Our target was a HicB family antitoxin from a type II toxin-antitoxin system.

Target sequence: MKLTVDIHKGEKFFIARVPELGVTTQGKTRQEAKKNLKEAVQLHLESMVEYMIEKGNVKFSNNRVISLSK

Starting antibody Fv, with each chain numbered sequentially: VH: QVQLVQSGAEVKKPGASVKVSCKASGYKFSLYSINWVRQATGQGLEWMGGMNKVNKREGYAQKFQGRVTMTTNTAISTAYMELSSLRSEDTAVYYCVRGGGGFFFPDGFGFSDPWGQGTLVTVSS VL: QSVLTQPPSASGTPGQRVTISCSGSSSKVRNAYFSWYQQLPGTAPKLLIYSNKYRPSGVPDRFSGSKSGTSASLAIGGLQSEDEADYYCAADLHGETIQYVFGGGTRLTVL

This is the structural model for those sequences.
């Protein structure tokens, strides 16, 4: 999976986004926006994995993932 | 299963207030925003506002500024939208919608973001 | 005075490719990301496209989105009768306060 980081200056905040995930954050500085984006992406990915497990789209064998589906 | 279940239909008189609830289940409520969108019969979608508890950000559409209050009770995974000083043109179906992680509105990646079933609010004398 | 303007209607015949436009009227739209929603009669809207061009799981690849400047476009290839619905573009206008806007909607008729 290729993830793109887009950052630009808004009126008062830097806006940071990963378009592939649809995750957007902002910060008073470029560095703050990047940090907030990293945190939001991590939470989003954790929630995606939890959702996939709950739906039975992720299977385990001997504590390893053996299949992934949507 | 991820679900948003809204409170039932309401009939109100002009000048009153309405408070619609939206109970979430099947996901970590505090990690995602909740947005409110309304649609009058035969009309388009209208974003009213949204709230994200993770980054403590909120936004309201200018049209509703001063008349709308959005709150949450995280202990029971429930969001609320209260609209005051009701007018007949506020008659609409009101939807709650889960937003994406880190921003207000649904990002849609990997999953269909849930919409509530809608709450009809009728404002008539 | 919508920020996002869509044609009120569109039509096509089965098998055709149809496009629906969404024109932004504010410079804030230049940096926005577009979404597209399908609404079948009597139902809540369903997300078709996010971040200008990506599809959620379960959306057929005959739906595609694009953005050029402050305008966005939804294309529907291989048009089917079940595609008859209302279609809304939307944009997340980032700034000091968070703003989200919908276009006025386009009613697509499959002839």
């Amino acid at each position: 999976m290729k993830l793109t980081v887009d950052i630009h200056k808004g009126e008062k905040f830097f806006i940071a986004r990963v378009p592939e995930l649809g995750v957007t954050t902002q910060g008073k500085t470029r560095q703050e926006a990047k940090k907030n984006l990293k945190e939001a992406v991590q939470l989003h990915l954790e929630s995606m994995v939890e959702y996939m497990i709950e739906k039975g789209n992720v299977k385990f064998s001997n504590n390893r993932v053996i299949s992934l589906s949507k | 299963q991820v679900q948003l279940v809204q409170s039932g239909a309401e009939v109100k008189k002009p000048g009153a207030s309405v408070k619609v609830s939206c109970k979430a289940s099947g996901y970590k409520f505090s990690l995602y925003s909740i947005n409110w969108v309304r649609q009058a019969t035969g009309q388009g979608l209208e974003w009213m506002g949204g709230m994200n508890k993770v980054n403590k950000r909120e936004g309201y559409a200018q049209k509703f500024q001063g008349r709308v209050t959005m709150t949450t009770n995280t202990a029971i995974s429930t969001a609320y939208m209260e609209l005051s000083s009701l007018r007949s043109e506020d008659t609409a179906v009101y939807y709650c919608v889960r937003g994406g992680g880190g921003f207000f509105f649904p990002d849609g990646f990997g999953f269909s973001d849930p919409w509530g079933q809608g709450t009809l609010v009728t404002v008539s004398s | 005075q919508s920020v996002l303007t869509q044609p009120p209607s569109a039509s096509g015949t089965p098998g055709q490719r149809v496009t629906i436009s969404c024109s932004g009227s504010s410079s804030k739209v230049r940096n926005a990301y577009f979404s597209w929603y399908q609404q079948l009669p009597g139902t809540a809207p369903k997300l078709l496209i996010y971040s200008n061009k990506y599809r959620p799981s379960g959306v057929p690849d005959r739906f595609s989105g694009s953005k050029s400047g402050t305008s966005a476009s939804l294309a529907i290839g291989g048009l089917q009768s079940e595609d008859e619905a209302d279609y809304y573009c939307a944009a997340d206008l980032h700034g000091e306060t968070i703003q989200y806007v919908f276009g006025g909607g386009t009613r697509l008729t499959v002839l």

The structures were all modelled rather than measured, so every effect on binding is a prediction.

We began in CDR-L1. With glutamate in place of VL Tyr33, the binder might well bind the target less avidly, according to the prediction. Neither the parent nor the mutant settled into a reliable pose, so no contact could explain the difference.

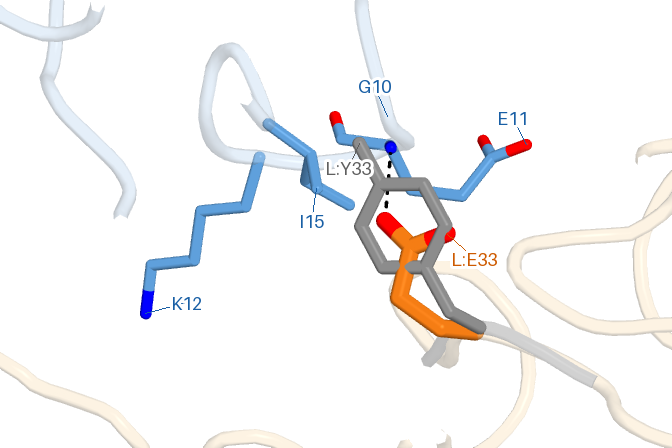
Glutamate (orange) in place of VL Tyr33 (gray), with target Gly10, Glu11, Lys12 and Ile15 in blue. Only one of the repeated predictions is pictured each time, with dashes for its possible hydrogen bonds; the text goes by what most predictions agree on, which may be fewer bonds.

With leucine in place of VH Gly101, in CDR-H3, predicted binding went down. This put a greasy branch where there had been no side chain, but both poses were too uncertain to say what it met.

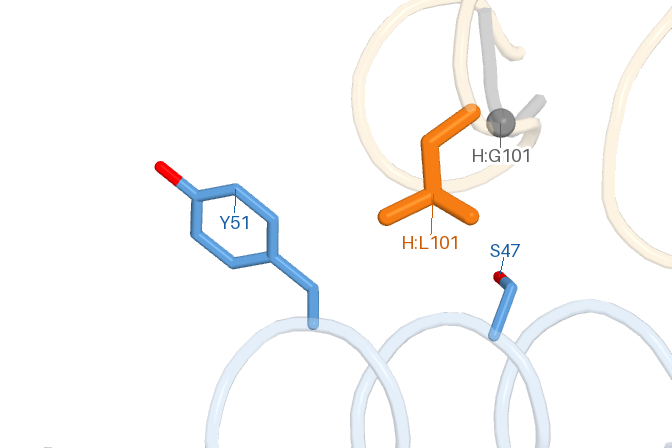
Leucine in place of VH Gly101, with target Ser47 and Tyr51.

The next mutant had lysine in place of VH Gly101, glutamine in place of framework VL Tyr50, and phenylalanine in place of VL Tyr54 in CDR-L2. For predicted binding, the combination was detrimental. We still had no trustworthy pose and could blame no single mutation, so the starting design remained the parent.

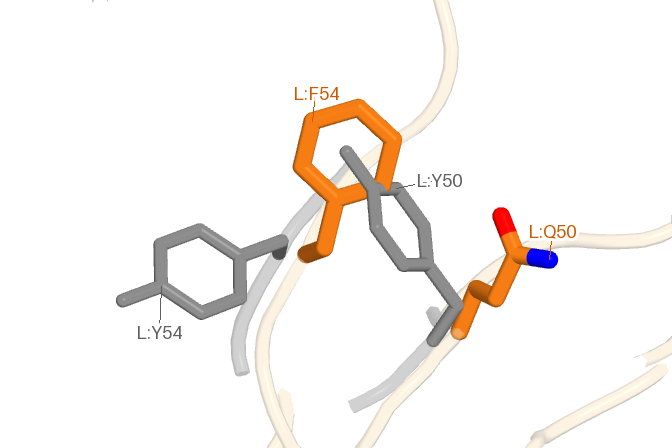
Glutamine in place of VL Tyr50 and phenylalanine in place of VL Tyr54, with no target residue near enough to draw.

For the binder carrying tyrosine in place of VH Arg57, in CDR-H2, the modelled association was strongly favored over the parent's. A credible pose now emerged, although the tyrosine only grazed target Gln26. So light a touch hardly explained so large a gain. This mutant became the parent.

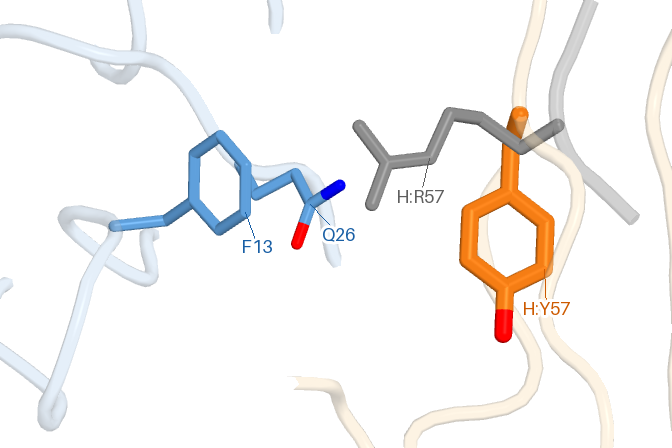
Tyrosine in place of VH Arg57, with target Phe13 and Gln26.

In our computational screen, serine in place of VL His94, in CDR-L3, was predicted to weaken binding greatly. The histidine had hydrogen-bonded to target His8 and Arg17, rested against Ile15, and paired its backbone with that of Glu11. With serine, the pose became unreliable. Presumably so short a side chain could not span that patch.

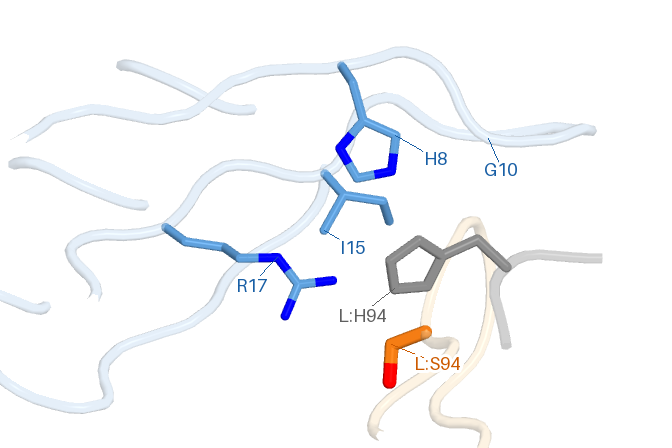
Serine in place of VL His94, with target His8, Gly10, Ile15 and Arg17.

It seemed that leucine in place of VH Phe104, in CDR-H3, left predicted affinity higher. The phenylalanine had merely brushed target Thr24, and the leucine made no lasting contact, but VH Phe109 now packed against target Leu21. Perhaps removing an underused ring let the loop settle differently. We carried the leucine forward.

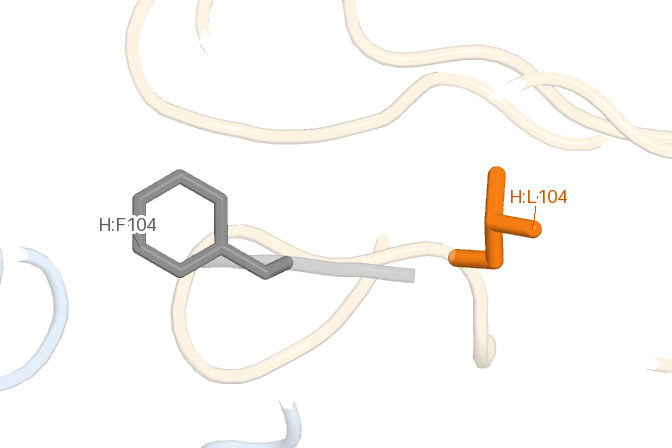
Leucine in place of VH Phe104, with no target residue near enough to draw.

With arginine in place of VH Gly101, the model suggested, the binder might well bind less avidly. The glycine had skimmed target Gly22, Val23 and His44. The arginine lay along helical Leu43, His44 and Ser47, hydrogen-bonding to Ser47 and the Leu43 backbone. However, VH Tyr32 lost its hydrogen bond and packing with target His44, and VH Phe111 left Met48. A large side chain here apparently cost its neighbors more than it earned, which would fit the earlier leucine too.

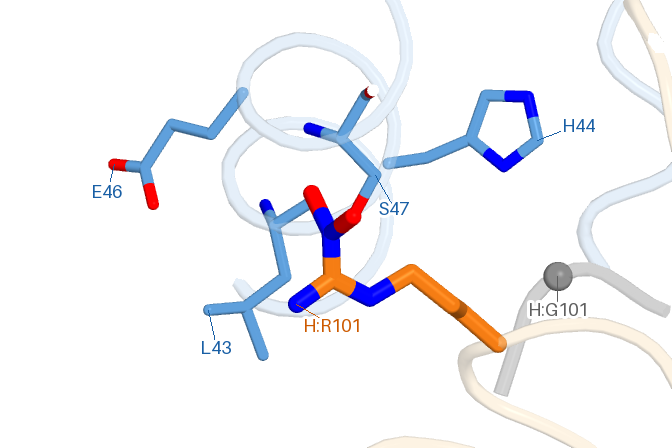
Arginine in place of VH Gly101, with target Leu43, His44, Glu46 and Ser47.

Then came arginine back in place of VH Tyr57, glutamine in place of VL His94, and aspartate in place of VL Glu96. Predicted binding went up, and the pose shifted. Where the tyrosine had simply leaned on target Gln26, the arginine hydrogen-bonded to it and also packed on Thr24. The glutamine gave up the histidine's contacts with target Glu11 and Ile15, but bonded to Thr24 and, through its backbone, to His8.

VL Glu96 had scarcely reached the target, whereas the shorter aspartate nestled against the loop from Gly10 to Phe13. It hydrogen-bonded to the backbone of Glu11, Lys12 and Phe13, despite the like charge of Glu11 nearby. Backbone amides are natural partners for a carboxylate.

Elsewhere, VH Leu31 gained a backbone bond to target His44, and VH Asn55 engaged Thr24 and Thr25. VH Tyr32 lost its hydrogen bond to His44, VH Phe103 left Gln26, and VH Phe109 left Leu21. No one mutation could take the credit, and all three passed into the new parent.

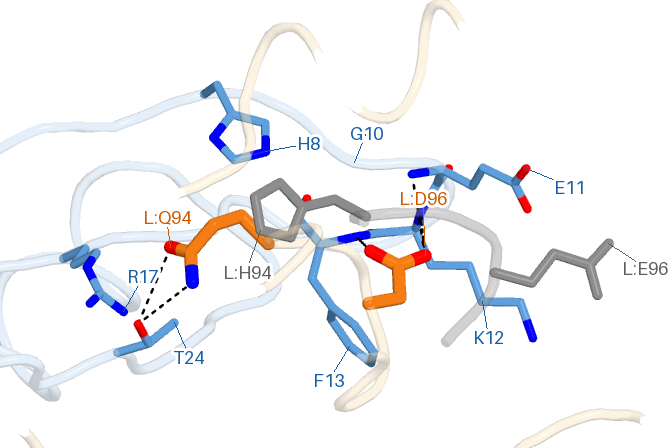
Aspartate in place of VL Glu96 and glutamine in place of VL His94, with target His8, Gly10 to Phe13, Arg17 and Thr24.

For computed binding, aspartate in place of VH Gly100, in CDR-H3, was about neutral. Like the glycine, it only grazed target Leu21 and Gly22, and its charge found no partner there. We kept the glycine.

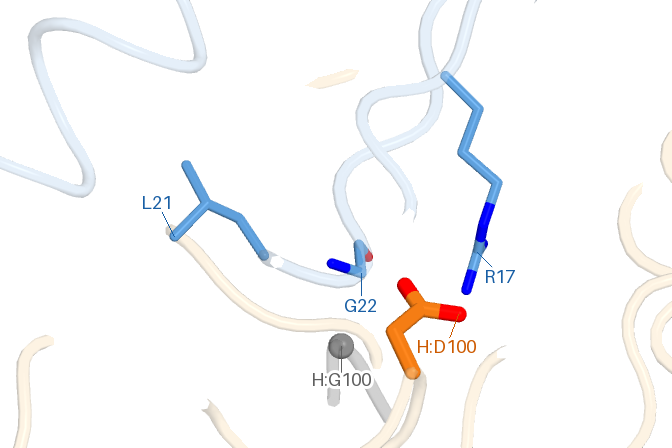
Aspartate in place of VH Gly100, with target Arg17, Leu21 and Gly22.

For the binder carrying serine in place of VL Gln94, the predicted association was heavily disfavored relative to the parent's. The glutamine had bonded to target His8 and Thr24, but with serine no dependable pose remained. Serine had now fared badly against both histidine and glutamine, which suggested that this position needed reach.

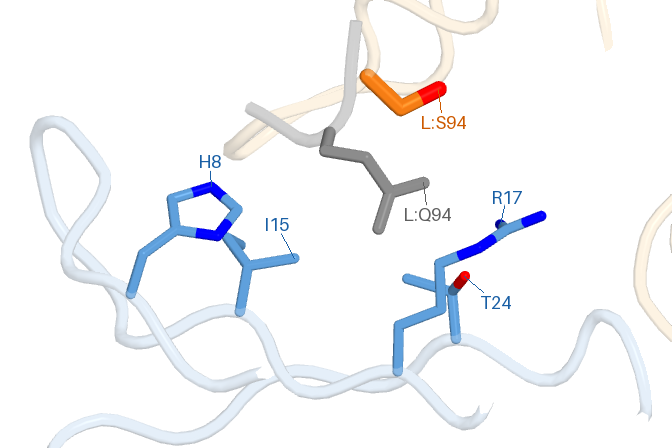
Serine in place of VL Gln94, with target His8, Ile15, Arg17 and Thr24.

Leucine in place of VH Gly100 was predicted to weaken binding sharply. Rather than sitting by target Leu21 and Gly22, it packed on Ser47, Met48 and Tyr51 in a shifted pose. VH Val2 reached target Glu54, while VH Leu31 traded Leu43 and His44 for Glu46 and Ser47, and VH Tyr32 lost His44. Since aspartate had been tolerated, the likely trouble was hydrophobic bulk drawing the binder along the helix.

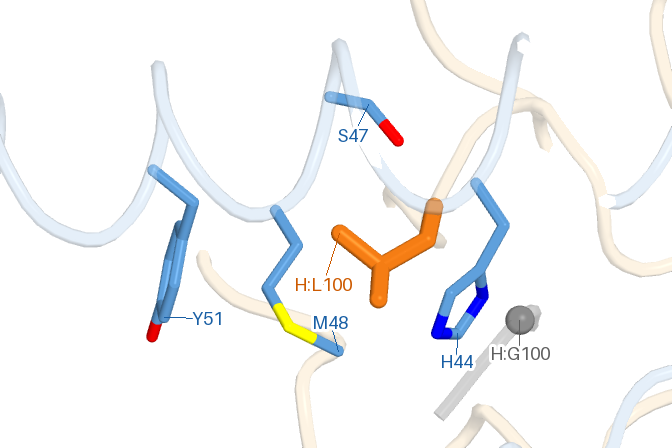
Leucine in place of VH Gly100, with target His44, Ser47, Met48 and Tyr51.

It seemed that isoleucine in place of VH Leu31, in CDR-H1, left predicted affinity about where it was. Both isomers packed on target Leu43. The backbone bond to His44 went, perhaps offset by new packing of VH Phe103 on His44 and VH Phe109 on Met52. The parent stayed.

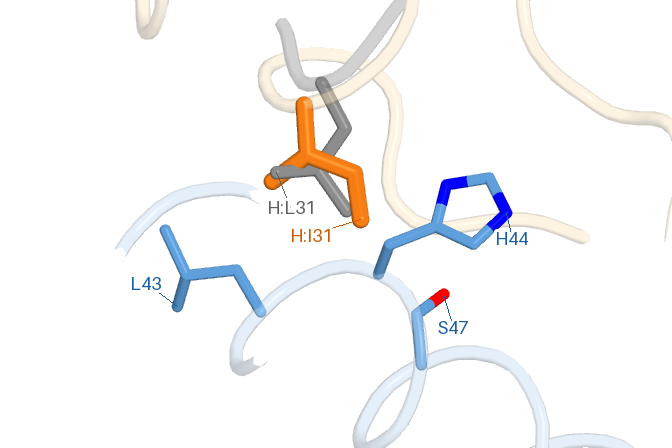
Isoleucine in place of VH Leu31, with target Leu43, His44 and Ser47.

With glutamine in place of VH Tyr32, phenylalanine in place of VL Tyr50, and serine in place of VL Asp96, the binder was expected to bind far less avidly. No reliable pose survived. The mutations removed a ring lying on target His44, a hydroxyl that probably made the bond to the Glu20 backbone, and the carboxylate at the Gly10 to Phe13 loop. We could not tell which loss mattered most.

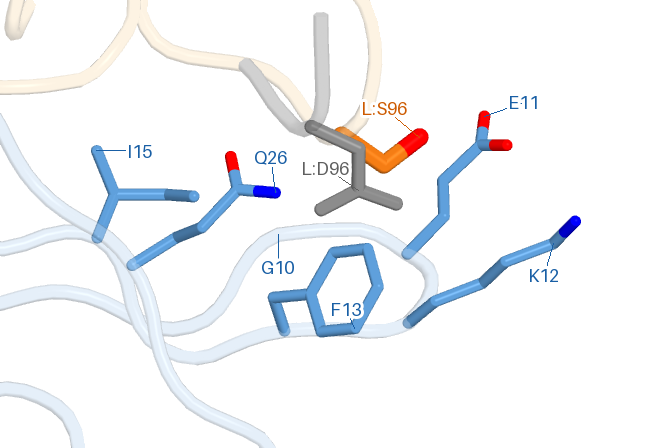
Serine in place of VL Asp96, with target Gly10 to Phe13, Ile15 and Gln26.

With glutamate in place of VL Gln94, predicted binding went down steeply. The glutamate bonded to target His8, packed on His8 and Ile15, and formed a salt bridge with Arg17, but it did so in a different pose, without the Thr24 bond. In the parent, VL Asp92 already paired with target Arg17, so a second acid may have competed with it. Reach alone was apparently not enough.

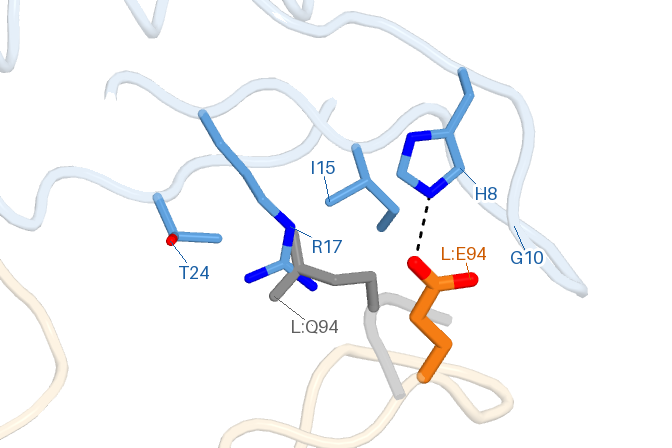
Glutamate in place of VL Gln94, with target His8, Gly10, Ile15, Arg17 and Thr24.

For modelled binding, valine in place of VL Tyr54 was highly detrimental. The tyrosine had covered target Pro19 and Glu20, whereas the valine met Asn57 in a shifted pose. VH Leu31 lost its bond to target His44, and VH Phe105 came off Met48. A flat ring stacks well on proline, and this one plausibly steadied the whole Fv.

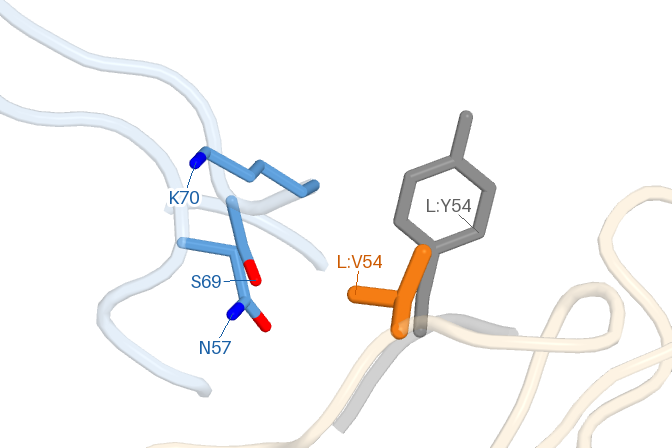
Valine in place of VL Tyr54, with target Asn57, Ser69 and Lys70.

For the binder carrying alanine in place of VH Gly100, serine in place of VH Gly101, and tyrosine in place of VL Asp96, the computed association was strongly disfavored relative to the parent's. The glycines had lain lightly by target Leu21 and Gly22, and the aspartate had gripped the Gly10 to Phe13 loop. Now there was no convincing pose. Losing that grip was a plausible cause, though stiffening CDR-H3 could also have contributed.

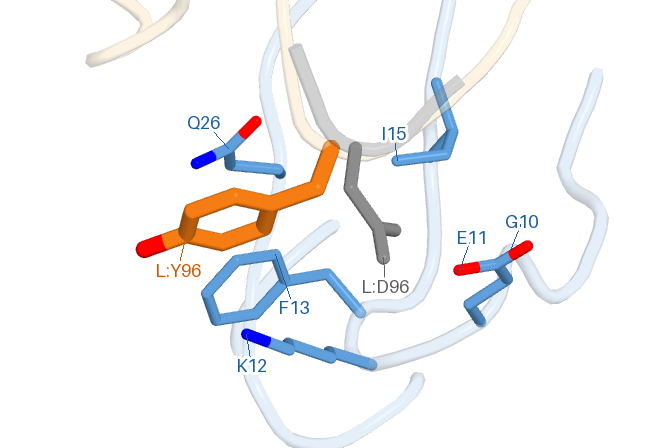
Tyrosine in place of VL Asp96, with target Gly10 to Phe13, Ile15 and Gln26.

The best design overall therefore had leucine in place of VH Phe104, glutamine in place of VL His94, and aspartate in place of VL Glu96, with VH Arg57 restored. It was predicted to bind far better than the start, with a confidently modelled interface.

Its sequence was: VH: QVQLVQSGAEVKKPGASVKVSCKASGYKFSLYSINWVRQATGQGLEWMGGMNKVNKREGYAQKFQGRVTMTTNTAISTAYMELSSLRSEDTAVYYCVRGGGGFLFPDGFGFSDPWGQGTLVTVSS VL: QSVLTQPPSASGTPGQRVTISCSGSSSKVRNAYFSWYQQLPGTAPKLLIYSNKYRPSGVPDRFSGSKSGTSASLAIGGLQSEDEADYYCAADLQGDTIQYVFGGGTRLTVL

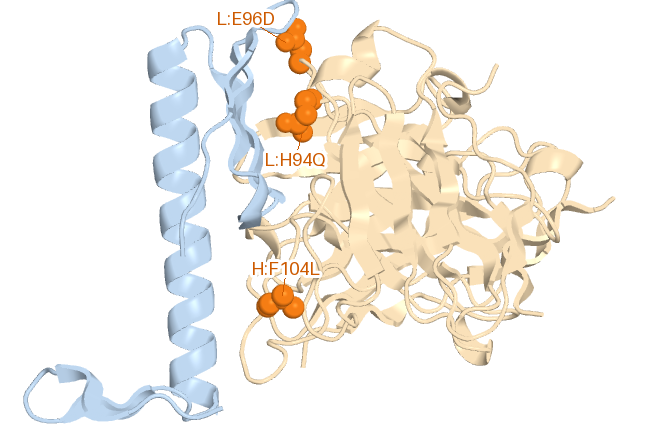
The final complex, with the target pale blue, the binder pale orange, and side chains that differ from the start as orange spheres.

So what did this target want? Along its strands and the adjoining loop, the predictions favored well-placed polar groups: a long, neutral side chain at VL 94 near target His8 and Thr24, and aspartate at VL 96 against the loop backbone, although that residue was never tested alone. VL Asp92 paired with target Arg17, and VH Asn55 and Arg57 held Thr24 to Gln26. Around target Pro19 and Glu20, the predictions favored aromatic cover from VL Tyr54, alongside VL Tyr33 and Tyr50.

On the helix, the favored design put leucine or isoleucine at VH 31 against target Leu43, VH Tyr32 on His44, and VH Lys28 opposite Glu50. VH Phe103, Phe105 and Phe109 gathered around target Met48, while VH 104 did better as leucine. The predictions argued against bulky side chains at VH 100 and 101, serine or glutamate at VL 94, and giving up the ring at VL 54. New contacts tended not to pay when they displaced the ones already holding the pose.